# A minibinder against an Actinomycetes phosphatase

One arginine stood apart in this site on a phosphatase from an Actinomycetes bacterium. It sat on a strand, while the rest of the site came from loops and helices, notably a leucine-rich helical stretch near the N-terminus. The structures and binding effects described here were all predicted by computation, and none is an experimental result.

Target sequence, possibly one domain of the enzyme: MRFKYRLQELAMKKLLLNSILPWHVIFDVDGVLTDGTFTYSANGKIYKVFGSHDSDALNILKDFCEISFVSADKRGFEISKKRVLDMGFDLQLADASDRLKLIRNLQSKSRIIFVADSFTDVSALQCADISAVPRNAHSQAKKVANIVLKANGGQGAVSEVSFLIMNTLRKKDIQNEQ

Starting binder, 67 residues: SREEEIVKEGKRLLKEMTPREAIIELAKRFGKSEEDAKILADVGEKFIRARPEEEKVAVLLALVRLA

Structure prediction before any mutation:
Amino acid sequence: MRFKYRLQELAMKKLLLNSILPWHVIFDVDGVLTDGTFTYSANGKIYKVFGSHDSDALNILKDFCEISFVSADKRGFEISKKRVLDMGFDLQLADASDRLKLIRNLQSKSRIIFVADSFTDVSALQCADISAVPRNAHSQAKKVANIVLKANGGQGAVSEVSFLIMNTLRKKDIQNEQ
Amino acid sequence: SREEEIVKEGKRLLKEMTPREAIIELAKRFGKSEEDAKILADVGEKFIRARPEEEKVAVLLALVRLA
């Protein structure tokens, strides 16, 4: 377990440092910013629970790469949009095929890190230049991802991946300033 | 250098076999157990799938760091 994660981490850092193109991180919401749960009533989805470190980590990460958010959850979209906007970012409604097209379109100008958790995202996870999934991600997503994070969605996964990226890219920026 | 040798051999093997086979062969040549070579291959093949040769080199160098 720890040996495999260390290998994934080292390989990811090598790719981050070796790129000429800038990096762009795309986060799914449900199962990444959340643990994938929500409260439900006769009126539909009422609440989602988000991680306490996410906003702070993302606001540092944005100095090193572009950040986007996607959700396929039409019924819970406004809940997720409110949280993402309050962190200072925009949320795009995008299903699995939309995500694949989005990644491919962006790859002409940037390298893509895709963070998701679902079996519906296997193709997008494979298409991205680097894919990461939380520890509690679906088994089919974990099988194809480049790195399986130690933290669960909504419980540190965003902070974990953000620090992997920015600690690496911070070193690159220091070297290039001279 | 040892890193340059590993990169050169890895590039050669990737032309002749699958990424998984190449990583296993390289790992065994540099002293890894069969079990460790399989773990390295499981991780490494996902990182070098459908990538430019320069990025394949980056993954192969990561293997060196674990040796």
């Amino acid at each position: 377990m720890r040996f495999k994660y260390r290998l994934q981490e080292l390989a990811m850092k090598k790719l981050l440092l070796n790129s000429i193109l800038p990096w762009h991180v795309i986060f799914d919401v449900d199962g990444v910013l959340t643990d994938g749960t929500f409260t439900y009533s006769a009126n539909g989805k009422i609440y989602k629970v988000f991680g306490s470190h996410d906003s702070d980590a993302l606001n540092i990460l944005k100095d090193f790469c572009e950040i986007s958010f996607v959700s396929a959850d039409k019924r819970g979209f406004e809940i997720s949009k409110k949280r993402v906007l309050d962190m200072g970012f925009d949320l795009q409604l995008a299903d699995a095929s939309d995500r694949l097209k989005l990644i491919r379109n962006l790859q002409s100008k940037s390298r893509i890190i895709f963070v998701a958790d679902s079996f519906t995202d296997v193709s997008a996870l494979q298409c991205a230049d680097i894919s990461a999934v939380p520890r509690n991600a679906h088994s089919q997503a974990k099988k194809v991802a480049n790195i399986v994070l130690k933290a669960n969605g909504g419980q540190g996964a965003v902070s974990e991946v953000s620090f992997l990226i920015m600690n690496t890219l911070r070193k690159k920026d220091i070297q290039n300033e001279q | 250098s040892r890193e340059e040798e590993i990169v050169k051999e890895g590039k050669r093997l990737l032309k002749e076999m699958t990424p998984r086979e190449a990583i296993i062969e390289l790992a065994k040549r540099f002293g890894k157990s069969e079990e460790d070579a399989k773990i390295l291959a499981d991780v490494g093949e996902k990182f070098i799938r459908a990538r430019p040769e320069e990025e394949k080199v980056a993954v192969l160098l990561a293997l060196v760091r674990l040796a």

The binder's helix 3 lay against the target's Phe3, Leu7 and their neighbors, and helix 4 met Leu7, Leu10, Lys14 and Leu15. The loop between these two helices reached toward the target's Gln126, Asp129 and Arg111, the strand arginine. Each mutant carried one edit to the binder and was compared with the template, meaning the best design up to that point.

## The connecting loop and helix 4

Arg49Asn reduced predicted binding sharply. In the binder's loop, Arg49 had only grazed the target's Gln126, yet with asparagine there the complex could not be modelled with confidence. So faint a contact did not explain so large a loss, and the edit was dropped.

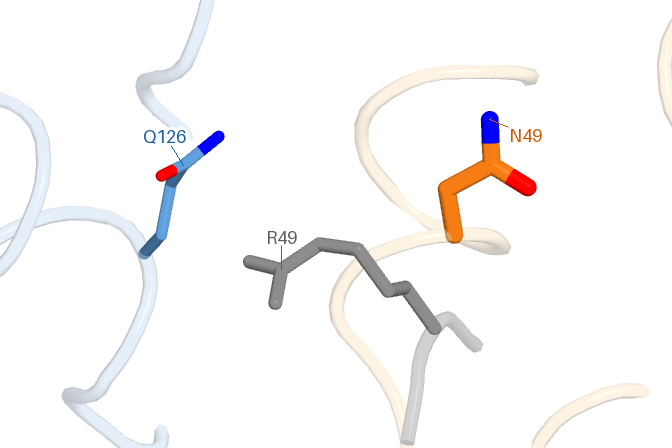
Arg49Asn near the target's Gln126, with the old side chain in gray, the new one in orange and target residues in blue. The close-ups each come from a single predicted structure, whose polar contacts are dashed; some don't hold up in repeat predictions, and the text doesn't count them.

Ala58Gly, in helix 4, left predicted binding essentially unchanged. Alanine had brushed the target's Lys14 and Asn18, and glycine kept just a trace of the Lys14 contact. The methyl group apparently contributed little, and the template kept its alanine.

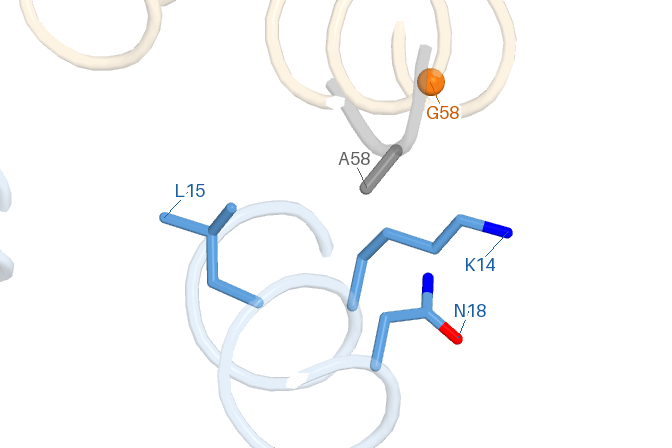
Ala58Gly with the target's Lys14, Leu15 and Asn18.

With Arg65Lys, computed binding stayed about level. The arginine, also in helix 4, had placed a positive charge near the target's positive Lys14, whereas lysine made no lasting contact with the target. Any repulsion relieved was probably minor, and the edit was not kept.

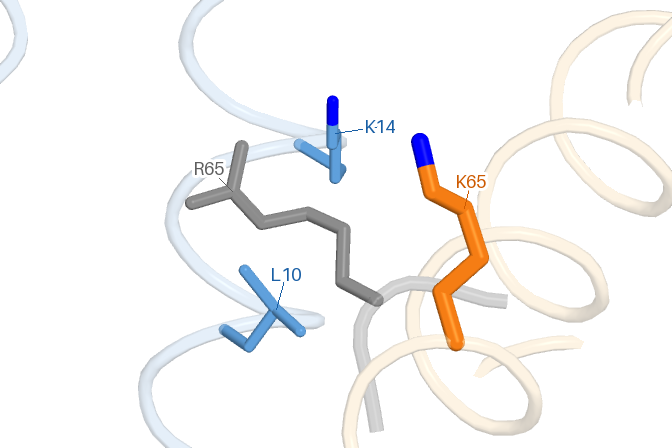
Arg65Lys with the target's Leu10 and Lys14.

Ala62Val improved predicted binding and became part of the template. Both side chains rested against the target's Leu10 and Lys14. Valine's two extra carbons may have filled the space better, since the hydrocarbon stem of a lysine, like a leucine, offers a nonpolar surface. Elsewhere, the binder's Arg65 no longer sat near Lys14, and its Leu66 lost touch with the target's Leu7.

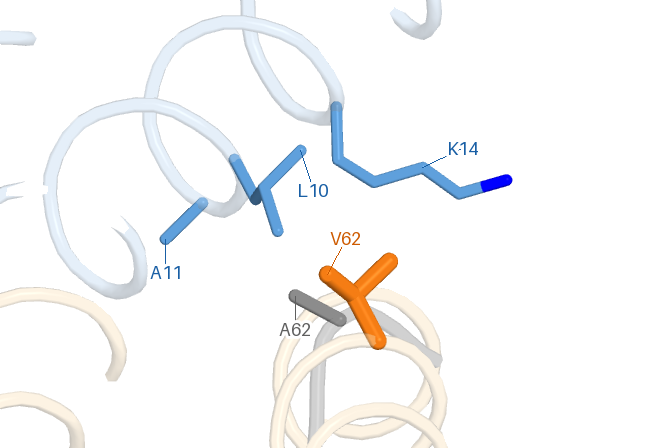
Ala62Val with the target's Leu10, Ala11 and Lys14.

Val59Ile was expected neither to help nor to hurt. One turn earlier in helix 4, valine and isoleucine each leaned on the target's Leu15. The added carbon found no new partner, so either branched side chain seemed adequate, and valine stayed.

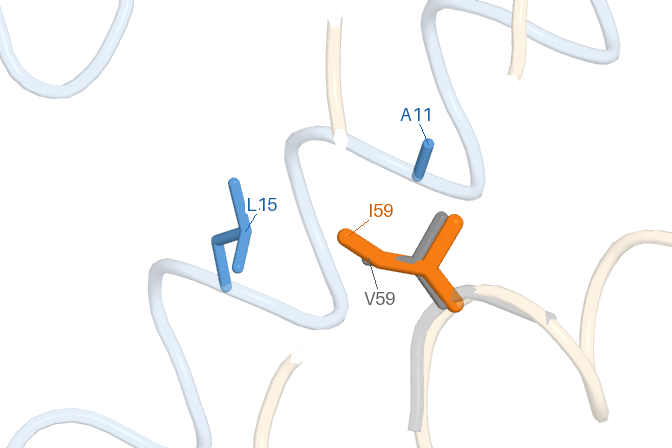
Val59Ile with the target's Ala11 and Leu15.

Computed binding went up with Leu66Glu, which was carried forward. At the end of helix 4, glutamate lay against the target's Leu10 just as leucine had, and the binder's Asp36 gained a contact with the target's Phe3. Glutamate formed no salt bridge, so its charge offered no obvious explanation. Replacing the leucine may have let the binder settle a little differently.

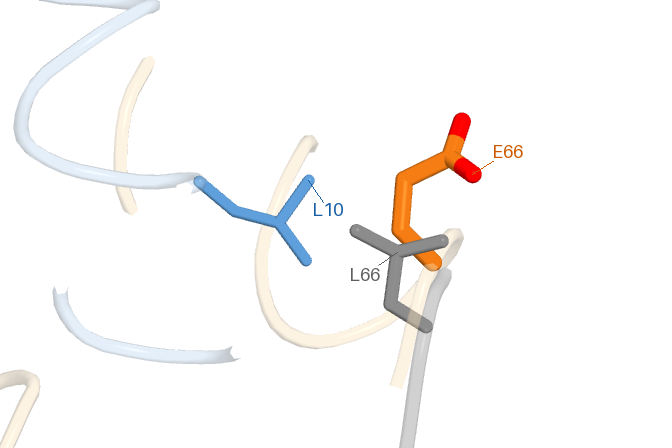
Leu66Glu beside the target's Leu10.

Arg49Asn, made again on the updated template, reduced predicted binding and was discarded. Here Arg49 lay against the target's Gln126 and hydrogen-bonded to its backbone, while asparagine held no stable contact. The shorter side chain probably could not span the gap, although the earlier loss, when arginine scarcely touched the target, suggested that reach was not the whole explanation.

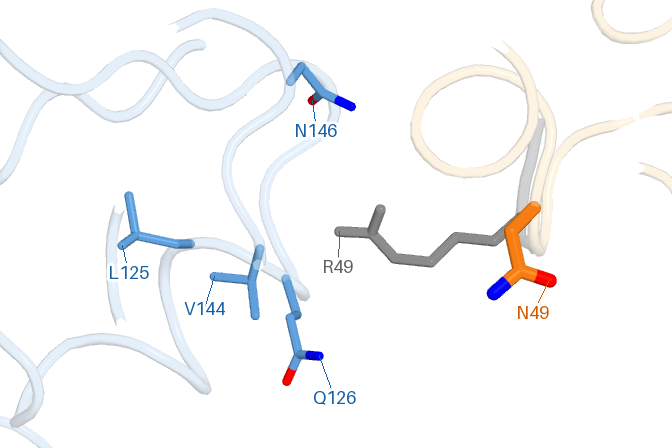
Arg49Asn with the target's Leu125, Gln126, Val144 and Asn146.

Glu66Ala made no real difference to predicted binding, and glutamate remained. Alanine traded the firm contact with the target's Leu10 for light ones with Leu7 and Leu10. This suggested that the earlier gain at position 66 owed more to removing leucine than to adding a negative charge.

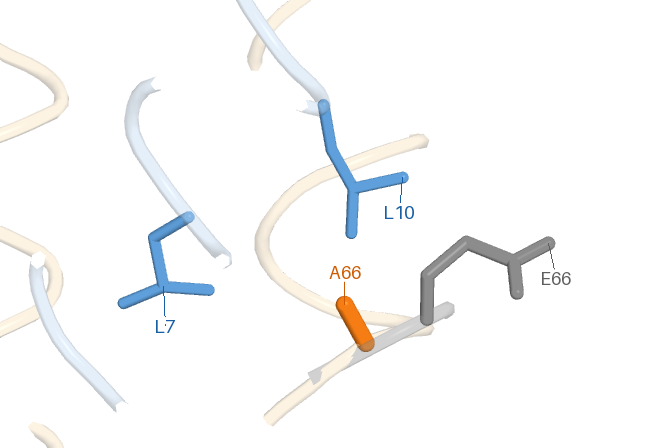
Glu66Ala with the target's Leu7 and Leu10.

## The surface around the target's Leu10, Leu15 and Arg111

Glu55Tyr sent computed binding far down, and the template stood. In helix 4, Glu55 had rested on the target's Leu15 and formed a salt bridge with Arg111. Tyrosine kept Leu15, reached Asn18 and Ser19, and hydrogen-bonded to Ser19, but the salt bridge was gone. The binder's Arg51 gained contact with the target's Asp129 and a hydrogen bond to Asn146 while leaving Arg111, and the binder's Asp36 came off Phe3. The new contacts did not compensate, which suggested that the charge pair was worth more than a broader footprint.

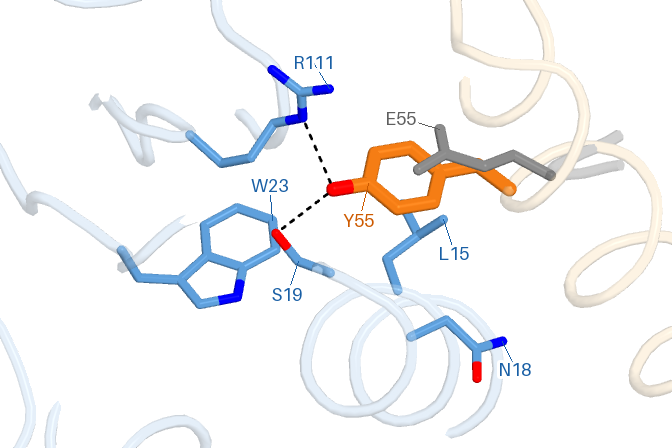
Glu55Tyr with the target's Leu15, Asn18, Ser19, Trp23 and Arg111.

After Glu66Gly, predicted binding was about the same, so the edit was not adopted. Glycine made only glancing contact with the target's Leu10, and the binder's Arg49 picked up a hydrogen bond to the backbone of the target's Val144. With even glycine tolerated, the glutamate side chain appeared dispensable.

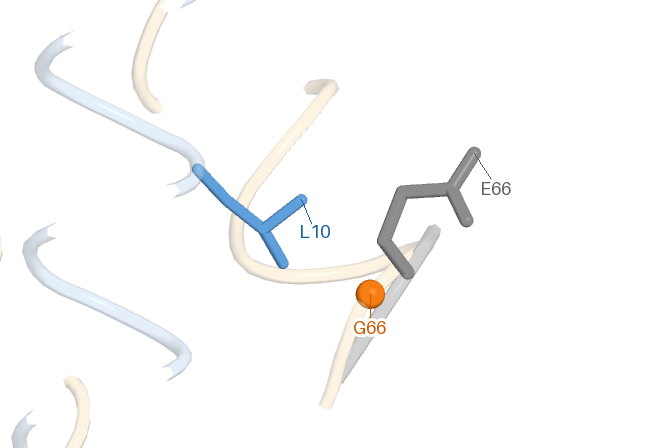
Glu66Gly beside the target's Leu10.

Arg51Phe was expected to hurt binding badly and was set aside. From the loop, Arg51 had lain against the target's Leu15 and hydrogen-bonded to the backbone of Asp129, despite being near the similarly charged Arg111. Phenylalanine, whose ring cannot donate such a bond, lay against Lys14, Leu15 and Asn18 instead. The binder's Glu55 lost its contact with Leu15, its Ala58 left Lys14, and its Lys46 no longer sat near the target's Lys4. Losing a polar anchor had probably shifted the binder, at a cost that outweighed any relief from charge repulsion.

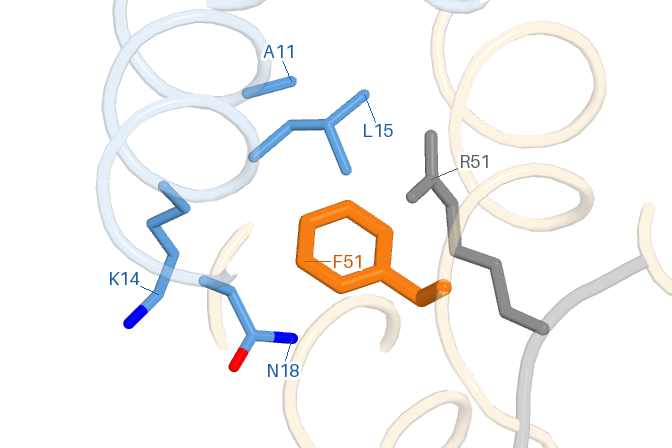
Arg51Phe with the target's Ala11, Lys14, Leu15 and Asn18, the old binder laid onto the new pose.

## Helices 3 and 4 along the target's N-terminal stretch

Asp36Ser had no appreciable effect on computed binding. In helix 3, aspartate had rested against the target's Phe3, and the smaller serine only skimmed it. That contact seemed to carry little weight, which also made it a doubtful explanation for the gain from Leu66Glu. Aspartate was retained.

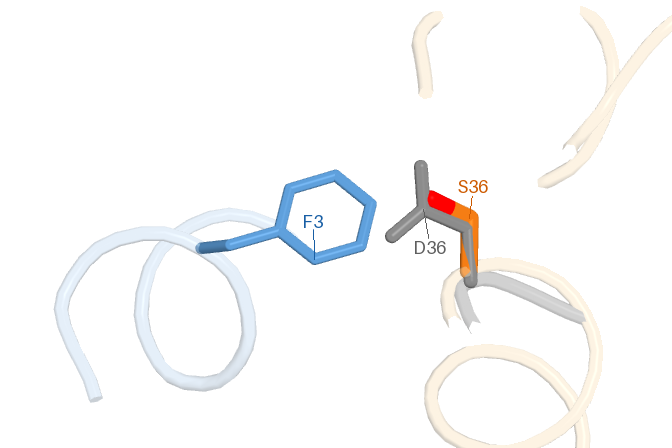
Asp36Ser beside the target's Phe3.

Predicted binding was greatly reduced by Val62Trp, so valine stayed. Tryptophan met the same target residues, Leu10 and Lys14, but the binder's Ala58 lost its contact with Lys14, while its Arg49 gained a hydrogen bond to the target's Val144 backbone. The large indole may have wedged helix 4 away from the surface. Together, the variants suggested a space that alanine underfilled and tryptophan overfilled.

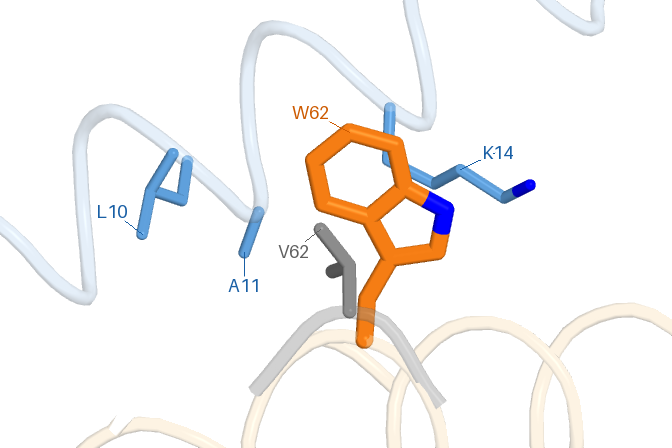
Val62Trp with the target's Leu10, Ala11 and Lys14.

Phe47Met lowered computed binding and was not carried forward. From helix 3, the phenylalanine had covered the target's Gln8, Ala11, Met12, Leu15 and Asn146. Methionine kept Gln8, Ala11 and Asn146 but lost Met12 and Leu15, both hydrophobic. A slim, flexible chain apparently could not cover this patch as a broad ring did.

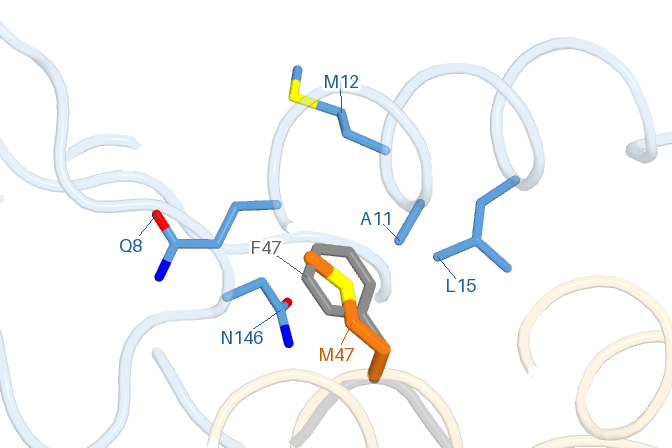
Phe47Met with the target's Gln8, Ala11, Met12, Leu15 and Asn146.

Leu40Ile was expected to help binding, and it entered the template. In helix 3, both residues nestled against the target's Phe3 and Leu7, so the contacts alone did not account for the gain. Isoleucine has the same atoms as leucine but branches closer to the backbone, a shape that may have fitted this nonpolar surface more snugly.

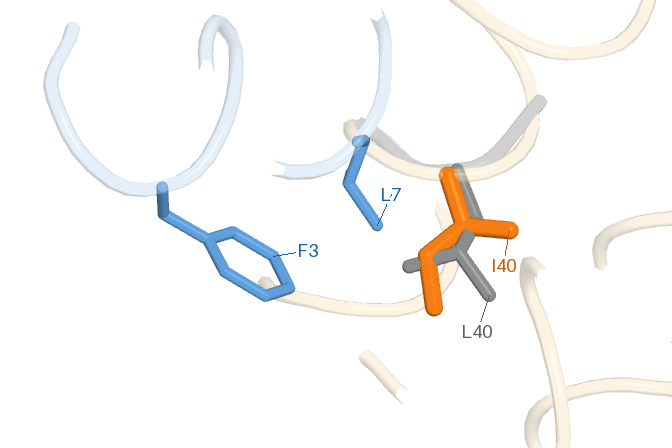
Leu40Ile with the target's Phe3 and Leu7.

Glu66Ala, repeated with Ile40 in place, again left predicted binding unchanged, and glutamate was kept. As before, alanine lightly touched the target's Leu7 and Leu10, where glutamate had lain against Leu10. The tolerance at this position thus held in both templates.

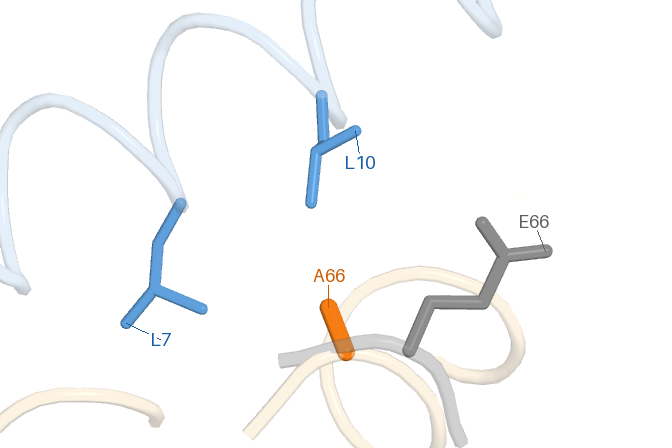
Glu66Ala in the Ile40 template, with the target's Leu7 and Leu10.

## The interface as a whole

The best design combined Ala62Val, Leu66Glu and Leu40Ile. Its predicted binding was greatly improved over the start, and its interface was modelled with confidence.

Final binder sequence: SREEEIVKEGKRLLKEMTPREAIIELAKRFGKSEEDAKIIADVGEKFIRARPEEEKVAVLLVLVREA

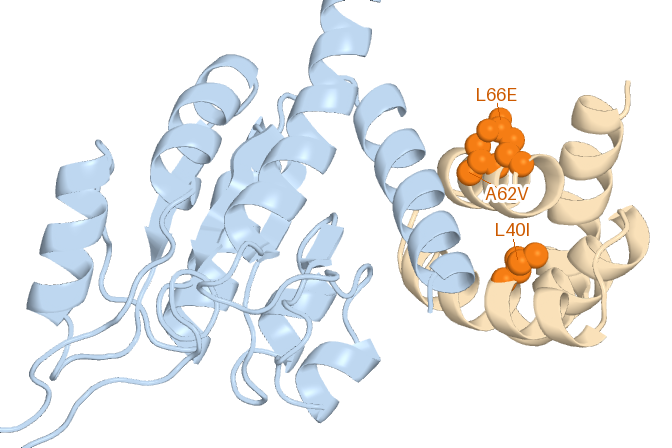
The final complex, with the target in pale blue, the binder in pale orange and the side chains that differ from the start as orange spheres.

The predictions favored nonpolar side chains closely fitted to the target's N-terminal helical surface. That meant isoleucine at binder position 40 against Phe3 and Leu7, phenylalanine at 47 across Ala11, Met12 and Leu15, and valine at 62 beside Lys14. Valine or isoleucine served equally at 59, against Leu15. The binder's Ile39, Val43, Lys46 and Leu63 also contacted the target, but were never varied.

On the polar side of the site, the predictions favored glutamate at binder position 55 to pair with the target's Arg111, and arginine at 51 to reach the Asp129 backbone. They also preferred arginine to asparagine at 49, although that residue was not among the final design's steady contacts. Positions 36, 58 and 65 tolerated the modest changes tried, and 66 did about equally well with glutamate, alanine or glycine.

The choices to avoid, by these predictions, were leucine at 66, methionine in place of the ring at 47, tryptophan's bulk at 62, and aromatic replacements for the charged residues at 51 and 55.